The target is a baseplate assembly protein from Negativicutes, or possibly one domain of it.

Target sequence: MVIDENTKTALENLIYCGIVCEQNAAAGTVKVTREDKGDKVTGELFVLQRGTKETKDFWIPAIGDAVLCIQLPNFSGKGTGEGFVLGAFYSSVDAPVESSPEARSVHFADGSYVKSDGAGNMEIHAAGNLTLTGATVNIN

Starting minibinder sequence: GKSHLDELILTAINITLFVLKELTGEDMEELRIELIEHLADVLEQMVKNSGNKEYEERIKKIKEAKDYEEKLKALKEFREVVRSQ

Computed backbone of the complex, before any changes:
């Protein structure tokens, strides 16, 4: 039996790694280069978020991030199905910002961060202004 | 607990295993081998420069296995190693 090229292409592109080369924050998408395919640039890939309708999560991988991607197959028609970014991952070039598995943090390119060190300490650091607002702000 | 990388690895493996179950029949075996070998290349890229020698060794075992059954066995063994983290 001869496997058609659309099926073979869908399977070969089901899962892959890429390096982010373009961002489209308004669409929630990125494009990546595939080093394994001669630096070919993909179509737009939706970045997976933990909520999008009312409670919204917003994170767009930065240009240069290594990401794991999937491509939904389209076995019955022309073109490809939708593609997604599942997440970014560290490397020796882009090393983790924390050395303890007990820590949890978000660090921003501008030097701002929010961190829990896993030992009872919390930090909020803004490279610029830090603004706290609420109906009431209680500080011990 | 499992790292973010471990979760991505498990997701990639489980998606691939699901697709492999749909590629039934002896006439599909070469395509199943190609898919596992592609997954192994993806996994190798994910763990490149991680310093995790066991993951590197397990992925190499998948790539070097002589036929589909041995590749599949090695892949499932790797999955269990990652799940046990």
């Amino acid at each position: 039996m001869v496997i058609d090229e659309n099926t073979k292409t869908a399977l070969e592109n089901l899962i892959y790694c890429g390096i982010v080369c373009e961002q489209n924050a308004a669409a929630g998408t990125v494009k990546v280069t595939r080093e394994d395919k001669g630096d070919k640039v993909t179509g737009e890939l939706f970045v997976l978020q933990r909520g999008t309708k009312e409670t919204k999560d917003f994170w767009i991988p930065a240009i240069g991030d290594a990401v794991l991607c999937i491509q939904l197959p389209n076995f019955s028609g022309k073109g490809t199905g939708e593609g997604f970014v599942l997440g970014a991952f560290y490397s020796s070039v882009d090393a983790p910002v924390e050395s303890s598995p007990e820590a949890r943090s978000v660090h921003f390119a501008d030097g701002s961060y929010v961190k829990s060190d896993g030992a009872g300490n919390m930090e909020i650091h803004a490279a610029g202004n830090l603004t706290l607002t609420g109906a009431t702000v209680n500080i011990n | 607990g499992k790292s973010h990388l471990d979760e991505l690895i498990l997701t990639a493996i489980n998606i691939t295993l699901f697709v492999l179950k749909e590629l039934t029949g002896e006439d599909m075996e070469e395509l199943r081998i190609e898919l596992i070998e592609h997954l192994a290349d993806v996994l190798e890229q994910m763990v490149k420069n991680s310093g995790n020698k066991e993951y590197e060794e397990r992925i190499k075992k998948i790539k070097e296995a002589k036929d589909y059954e041995e590749k599949l066995k090695a892949l499932k063994e790797f999955r269990e190693v990652v799940r046990s983290q």

Every structure and binding effect described here is computed, and none has been measured.

Leu8, in the binder's first helix, rests against the target's Leu68, Leu86, Gly87 and Phe89. What does p.Leu8Ala do to the starting design?

Prediction: The mutation is computed to be unfavorable, and the variant has no reliable placement on the target. A methyl group probably cannot cover this hydrophobic patch. The starting design remains the parent.

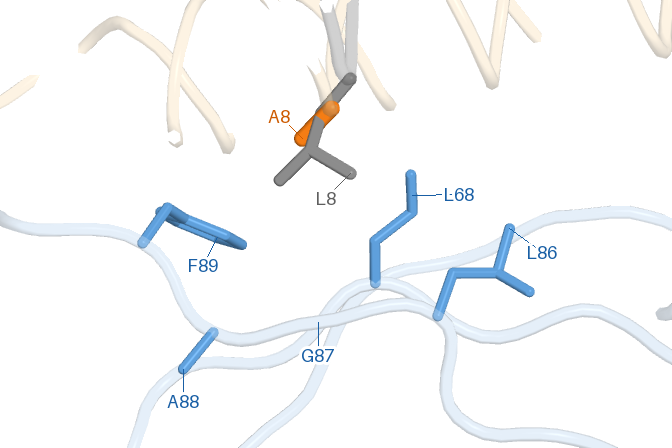
The p.Leu8Ala site beside target Leu68, Leu86 and Phe89, with the old side chain gray, the new one orange and target residues blue. Here and below, any dashes link polar atoms that lie close in one sampled model; the discussion ignores those that don't recur across predictions.

Binder Ile15, also in the first helix, only grazes the target's Leu14 and Ile70. How does p.Ile15Phe fare?

Prediction: This variant is expected to be a stronger binder and becomes the parent. Phe15 packs against target Leu14, Ile15 and Ile70, although binder Val19 loosens its contact with Leu14. The broad ring likely fills nonpolar space that isoleucine left open.

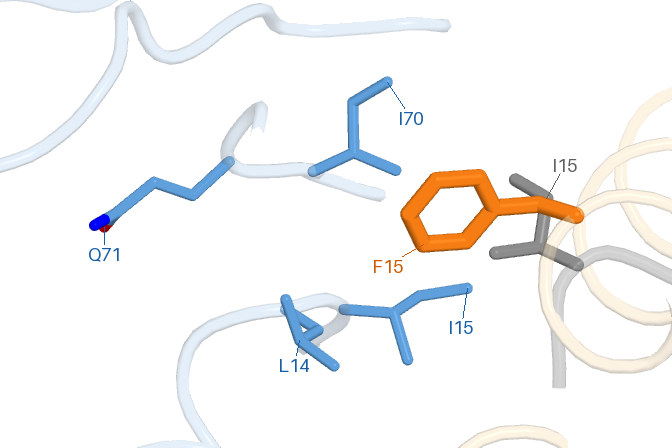
The p.Ile15Phe mutation with target Leu14, Ile15, Ile70 and Gln71.

One helical turn along, binder Val19 now just brushes target Leu14. What follows from p.Val19Ile?

Prediction: The change is predicted to be harmless but no help, so the parent stays. Ile19 only skims target Leu14 and Pro73, apparently too lightly for the extra carbon to matter.

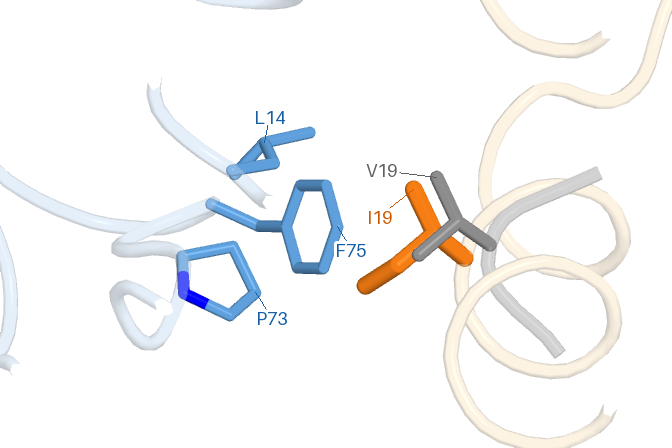
The p.Val19Ile mutation with target Leu14, Pro73 and Phe75.

Leu35, in the binder's second helix, makes faint contact with target Leu11. What is the effect of p.Leu35Glu?

Prediction: It is predicted to destabilize the complex and is dropped. Glu35 packs against target Thr7 and Leu11. Binder Thr16 and His38 also gain contact with Leu11, and Gln45 with target Cys17, while binder Glu30 and Leu31 lose contacts with target Met1 and Ile3, respectively. Those losses, and the cost of placing a carboxylate against a nonpolar surface, may outweigh the gains.

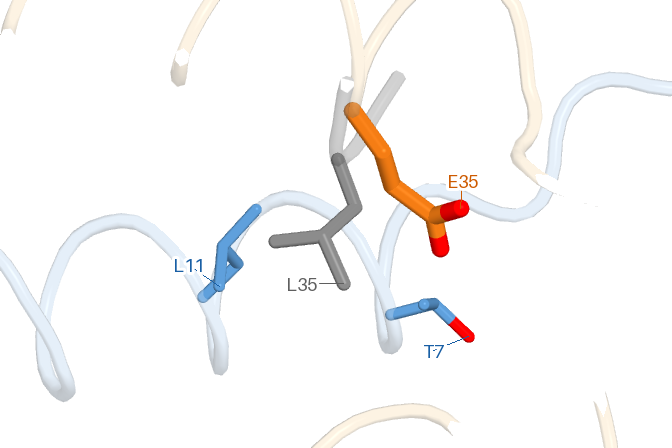
The p.Leu35Glu mutation with target Thr7 and Leu11.

Thr16, in the binder's first helix, lies at the edge of contact with target Ile15. How does p.Thr16Trp compare with the parent?

Prediction: The variant is a poorer predicted binder, with an uncertain position on the target, and is not kept. Light contact need not mean spare room, and a ring may crowd this spot.

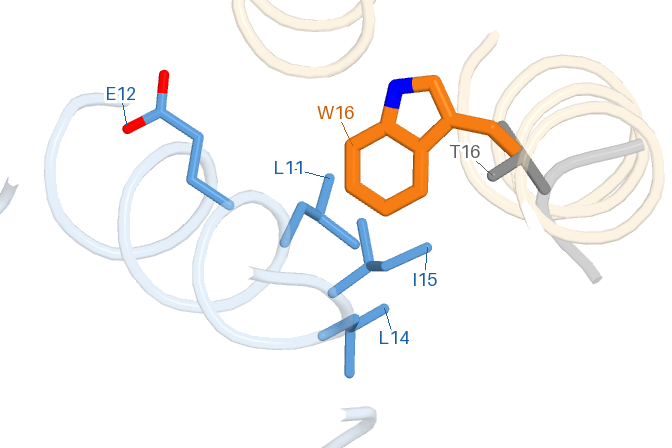
The p.Thr16Trp site with target Leu11, Glu12, Leu14 and Ile15.

In the current parent, binder Leu8 still meets target Leu68, Leu86, Gly87 and Phe89. What happens with p.Leu8Trp?

Prediction: The mutation is predicted to be very harmful and is discarded. No dependable binding arrangement emerges. Taken with the alanine result, this suggests a site that fits leucine closely, with too little space for an indole.

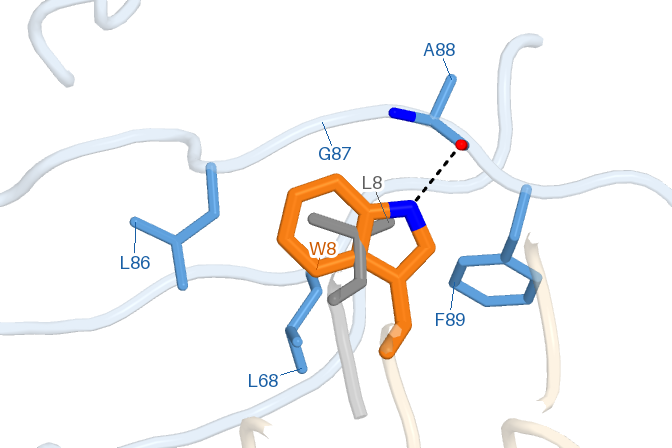
The p.Leu8Trp site with target Leu68, Leu86, Gly87 and Phe89.

From the second helix, binder Met46 also reaches target Leu68 and Phe89. What does p.Met46Trp bring?

Prediction: A much weaker binder is expected, so Met46 stays. The model cannot place this variant with confidence. Methionine can bend around its neighbors, whereas rigid tryptophan probably cannot fit the same space.

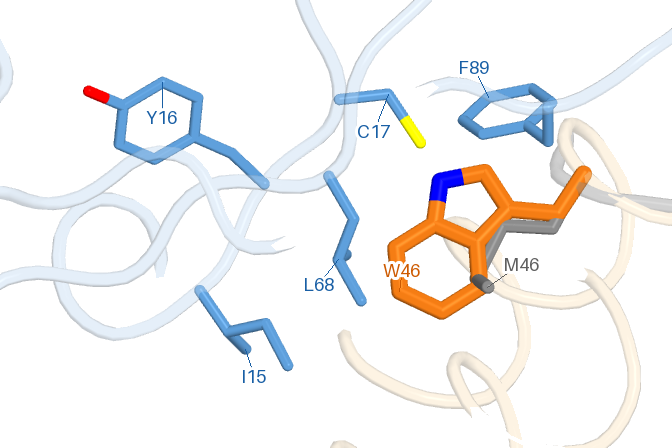
The p.Met46Trp variant laid onto the parent's pose, with target Tyr16, Cys17, Leu68 and Phe89.

Binder Phe15 sits against target Leu14, Ile15 and Ile70. How does the complex respond to p.Phe15Met?

Prediction: The mutation is predicted to destabilize it severely, leaving the docking unresolved, and Phe15 is retained. Isoleucine, methionine and phenylalanine are all hydrophobic, so shape seems to decide here, with the flat ring fitting best and the flexible chain worst.

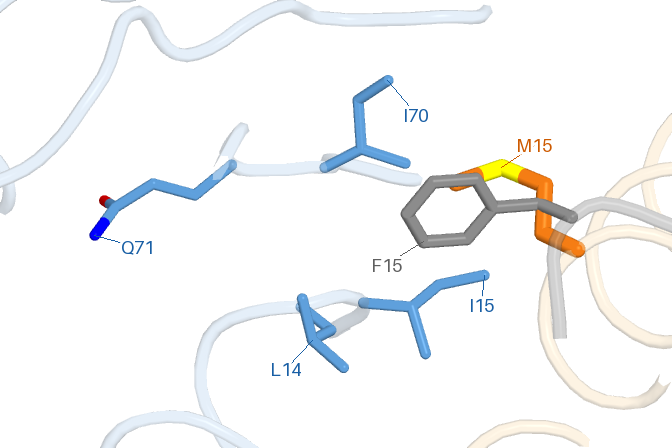
The p.Phe15Met site with target Leu14, Ile15, Ile70 and Gln71.

His38, in the binder's second helix, leans on target Glu12 and hydrogen-bonds to the backbone of target Ile15. What comes of p.His38Tyr?

Prediction: This is computed to be strongly unfavorable, with no trustworthy pose, and the parent is unchanged. Tyrosine is longer and carries its polar group at the tip, so it likely cannot reproduce histidine's bond to the backbone.

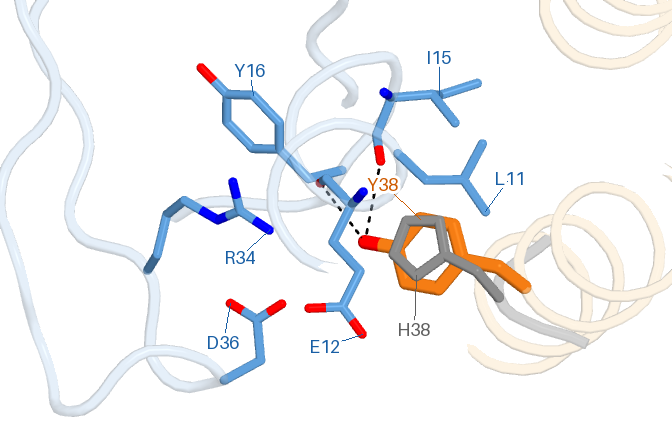
The p.His38Tyr site with target Glu12, Ile15 and Tyr16 among the surrounding residues.

Consider binder Leu8 again, on the patch formed by target Leu68, Leu86, Gly87 and Phe89. How does p.Leu8Tyr do?

Prediction: It gives a far poorer predicted binder with no settled placement, and is set aside. Like tryptophan, tyrosine may be too bulky here, and it also brings a hydroxyl to a largely nonpolar surface.

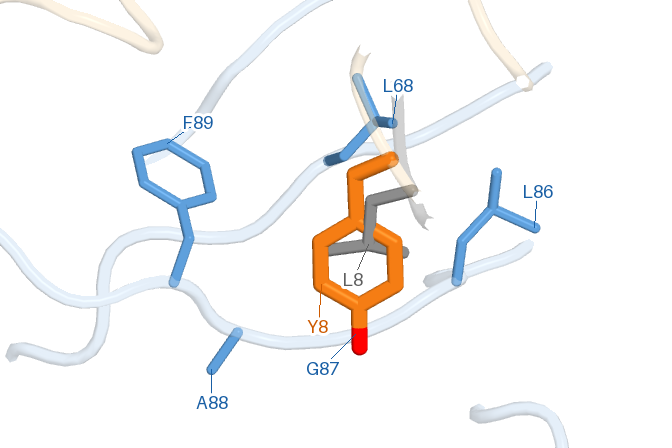
The p.Leu8Tyr site with target Leu68, Leu86, Gly87 and Phe89.

Glu30, in the binder's second helix, touches target Met1 and Ile3 and hydrogen-bonds to the Met1 backbone. What does p.Glu30Ala change?

Prediction: The effect is computed to be neutral, and the parent keeps Glu30. Alanine loses the hydrogen bond but still touches both residues. A bond to a chain end, which is often mobile and exposed to water, may be worth little.

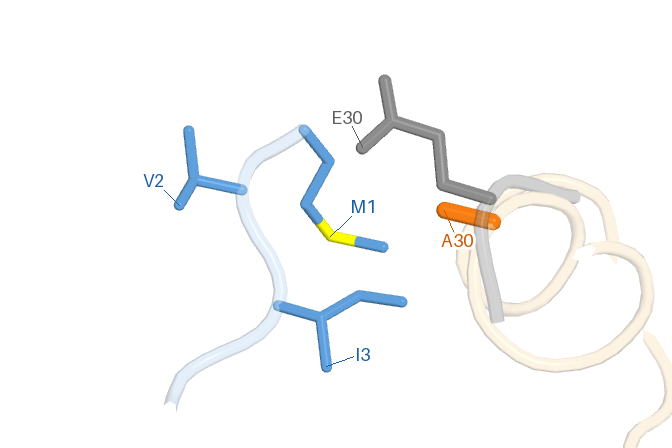
The p.Glu30Ala mutation with target Met1, Val2 and Ile3.

Binder Thr16 has only its glancing contact with target Ile15. What is the result of p.Thr16His?

Prediction: The mutation is predicted to be highly harmful and is not carried forward. The variant's position is again uncertain. Both rings tried here may crowd the site, though the contacts do not explain why the smaller one does worse.

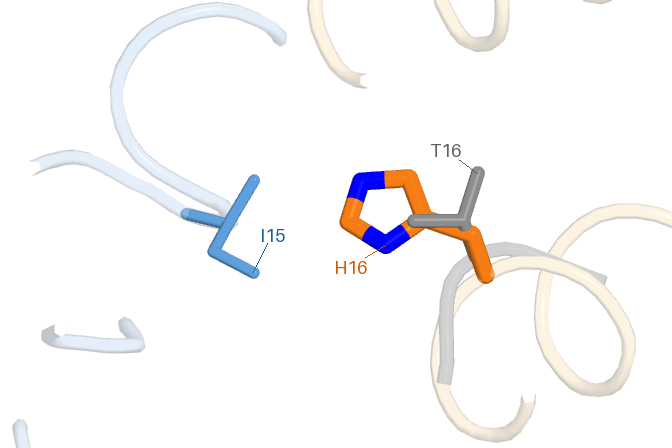
The p.Thr16His site with target Ile15.

With Phe15 in the binder, Leu8 keeps its contacts with target Leu68, Leu86, Gly87 and Phe89. What does p.Leu8Ala do in this background?

Prediction: The variant is expected to be a far weaker binder than the parent, and Leu8 stays. Once more it has no reliable pose. The packing gained at Phe15 apparently cannot replace what leucine supplies.

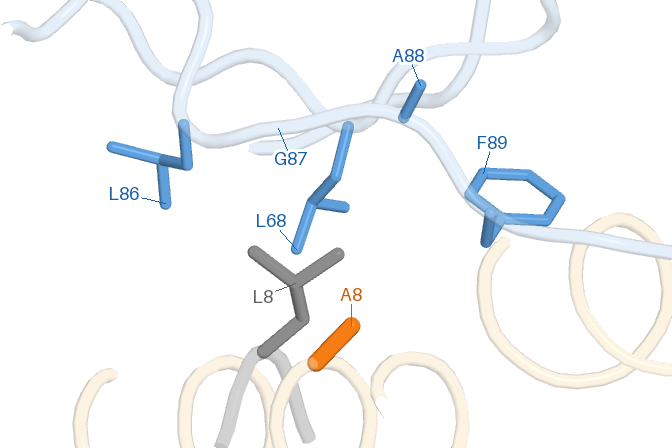
The p.Leu8Ala site in the Phe15 background, with target Leu68, Leu86 and Phe89.

Binder Leu35 still only grazes target Leu11. How does p.Leu35Phe fare?

Prediction: It is predicted to stabilize the complex, and this variant becomes the parent. Phe35 packs against target Leu11, Leu14 and Ile15. Elsewhere, binder Phe15 reaches target Pro73 and binder Val19 regains target Leu14, while binder Glu30 stops packing against target Met1. Unlike glutamate, the ring probably suits this surface because it adds coverage without charge.

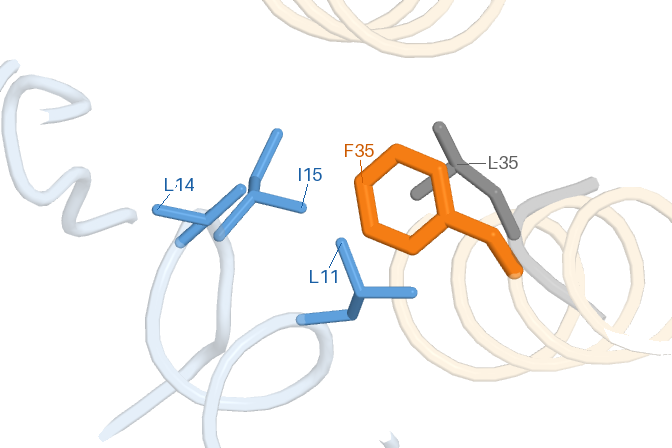
The p.Leu35Phe mutation with target Leu11, Leu14 and Ile15.

Asn49, in a binder loop, lies against target Ser91 and Ser92. What follows from p.Asn49Glu?

Prediction: The variant is neither a better nor a poorer predicted binder, so Asn49 remains. Glu49 touches the same serines, suggesting that this polar edge accepts either side chain.

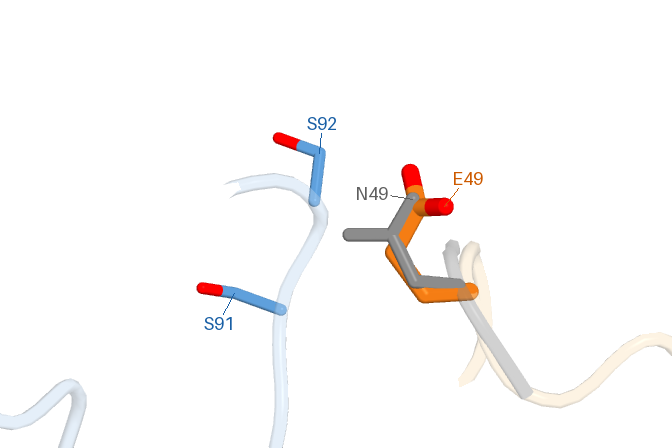
The p.Asn49Glu mutation with target Ser91 and Ser92.

Glu34, in the binder's second helix, packs against target Lys8 and forms a salt bridge with it. What is the effect of p.Glu34Tyr?

Prediction: The mutation is predicted to be helpful and joins the parent. Tyr34 gives up the salt bridge but packs against target Ile3, Lys8 and Glu12, and hydrogen-bonds to Glu12. The wider contact likely repays the loss. Removing a negative charge may also help, since binder Glu34 lay close to target Glu12 in the starting design.

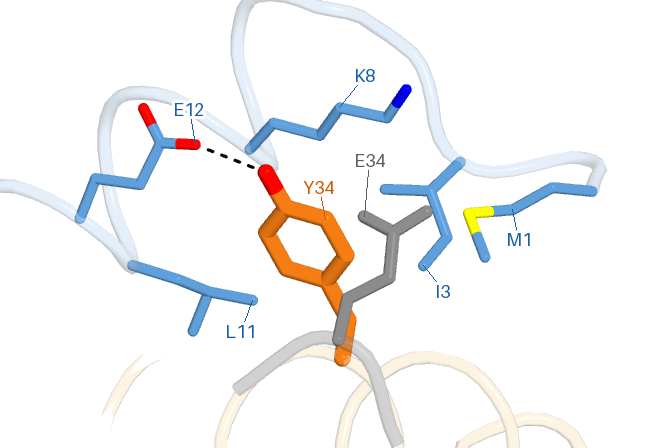
The p.Glu34Tyr mutation with target Ile3, Lys8 and Glu12 among its neighbors.

Lys2, in the loop that begins the binder, has no lasting contact with the target. What does p.Lys2Leu do?

Prediction: It is computed to make no real difference and is not adopted. Leu2 likewise finds no steady partner, so its hydrophobic side chain presumably adds nothing to the interface.

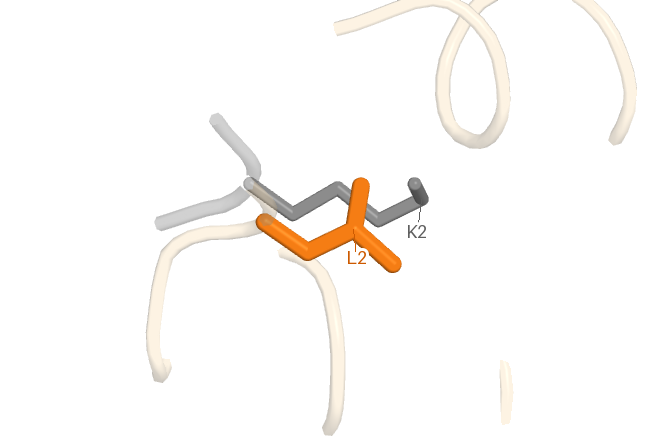
The p.Lys2Leu mutation, with no target residue near enough to be drawn.

The best design overall carries p.Ile15Phe, p.Glu34Tyr and p.Leu35Phe. It is a far better predicted binder than the starting design, and its interface is modelled with confidence.

Final sequence: GKSHLDELILTAINFTLFVLKELTGEDMEELRIYFIEHLADVLEQMVKNSGNKEYEERIKKIKEAKDYEEKLKALKEFREVVRSQ

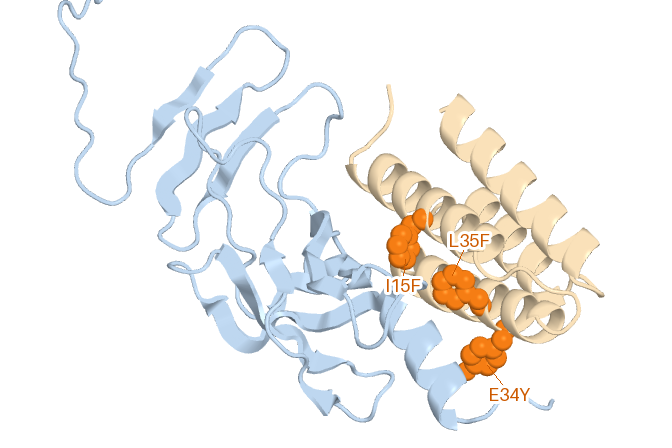
The whole final complex, with the target pale blue, the binder pale orange and the side chains that differ from the start as orange spheres.

The predictions favor a binder that covers two hydrophobic areas of this target with well-matched shapes. The area around target Leu68 and Phe89 is served by binder Leu8 and Met46. Leucine is preferred at position 8 over both alanine and large aromatics, and methionine at 46 over tryptophan. The area formed by target Leu11, Leu14, Ile15, Ile70 and Pro73 favors phenylalanine at binder positions 15 and 35, where the original side chains made only light contact.

Around target Glu12, the predictions favor rings that both pack and hydrogen-bond: binder Tyr34 bonds to Glu12, and binder His38 to the backbone of Glu12 and Ile15. Binder His4 also bonds to the backbone of target Ala88, and binder Val42 packs against target Tyr16, though neither position was varied.

The single substitutions tried at binder positions 2, 19, 30 and 49 have little computed effect. Beyond the replacements at 8 and 46, the predictions advise against methionine at 15, tryptophan or histidine in place of the small Thr16, glutamate at 35 and tyrosine at 38.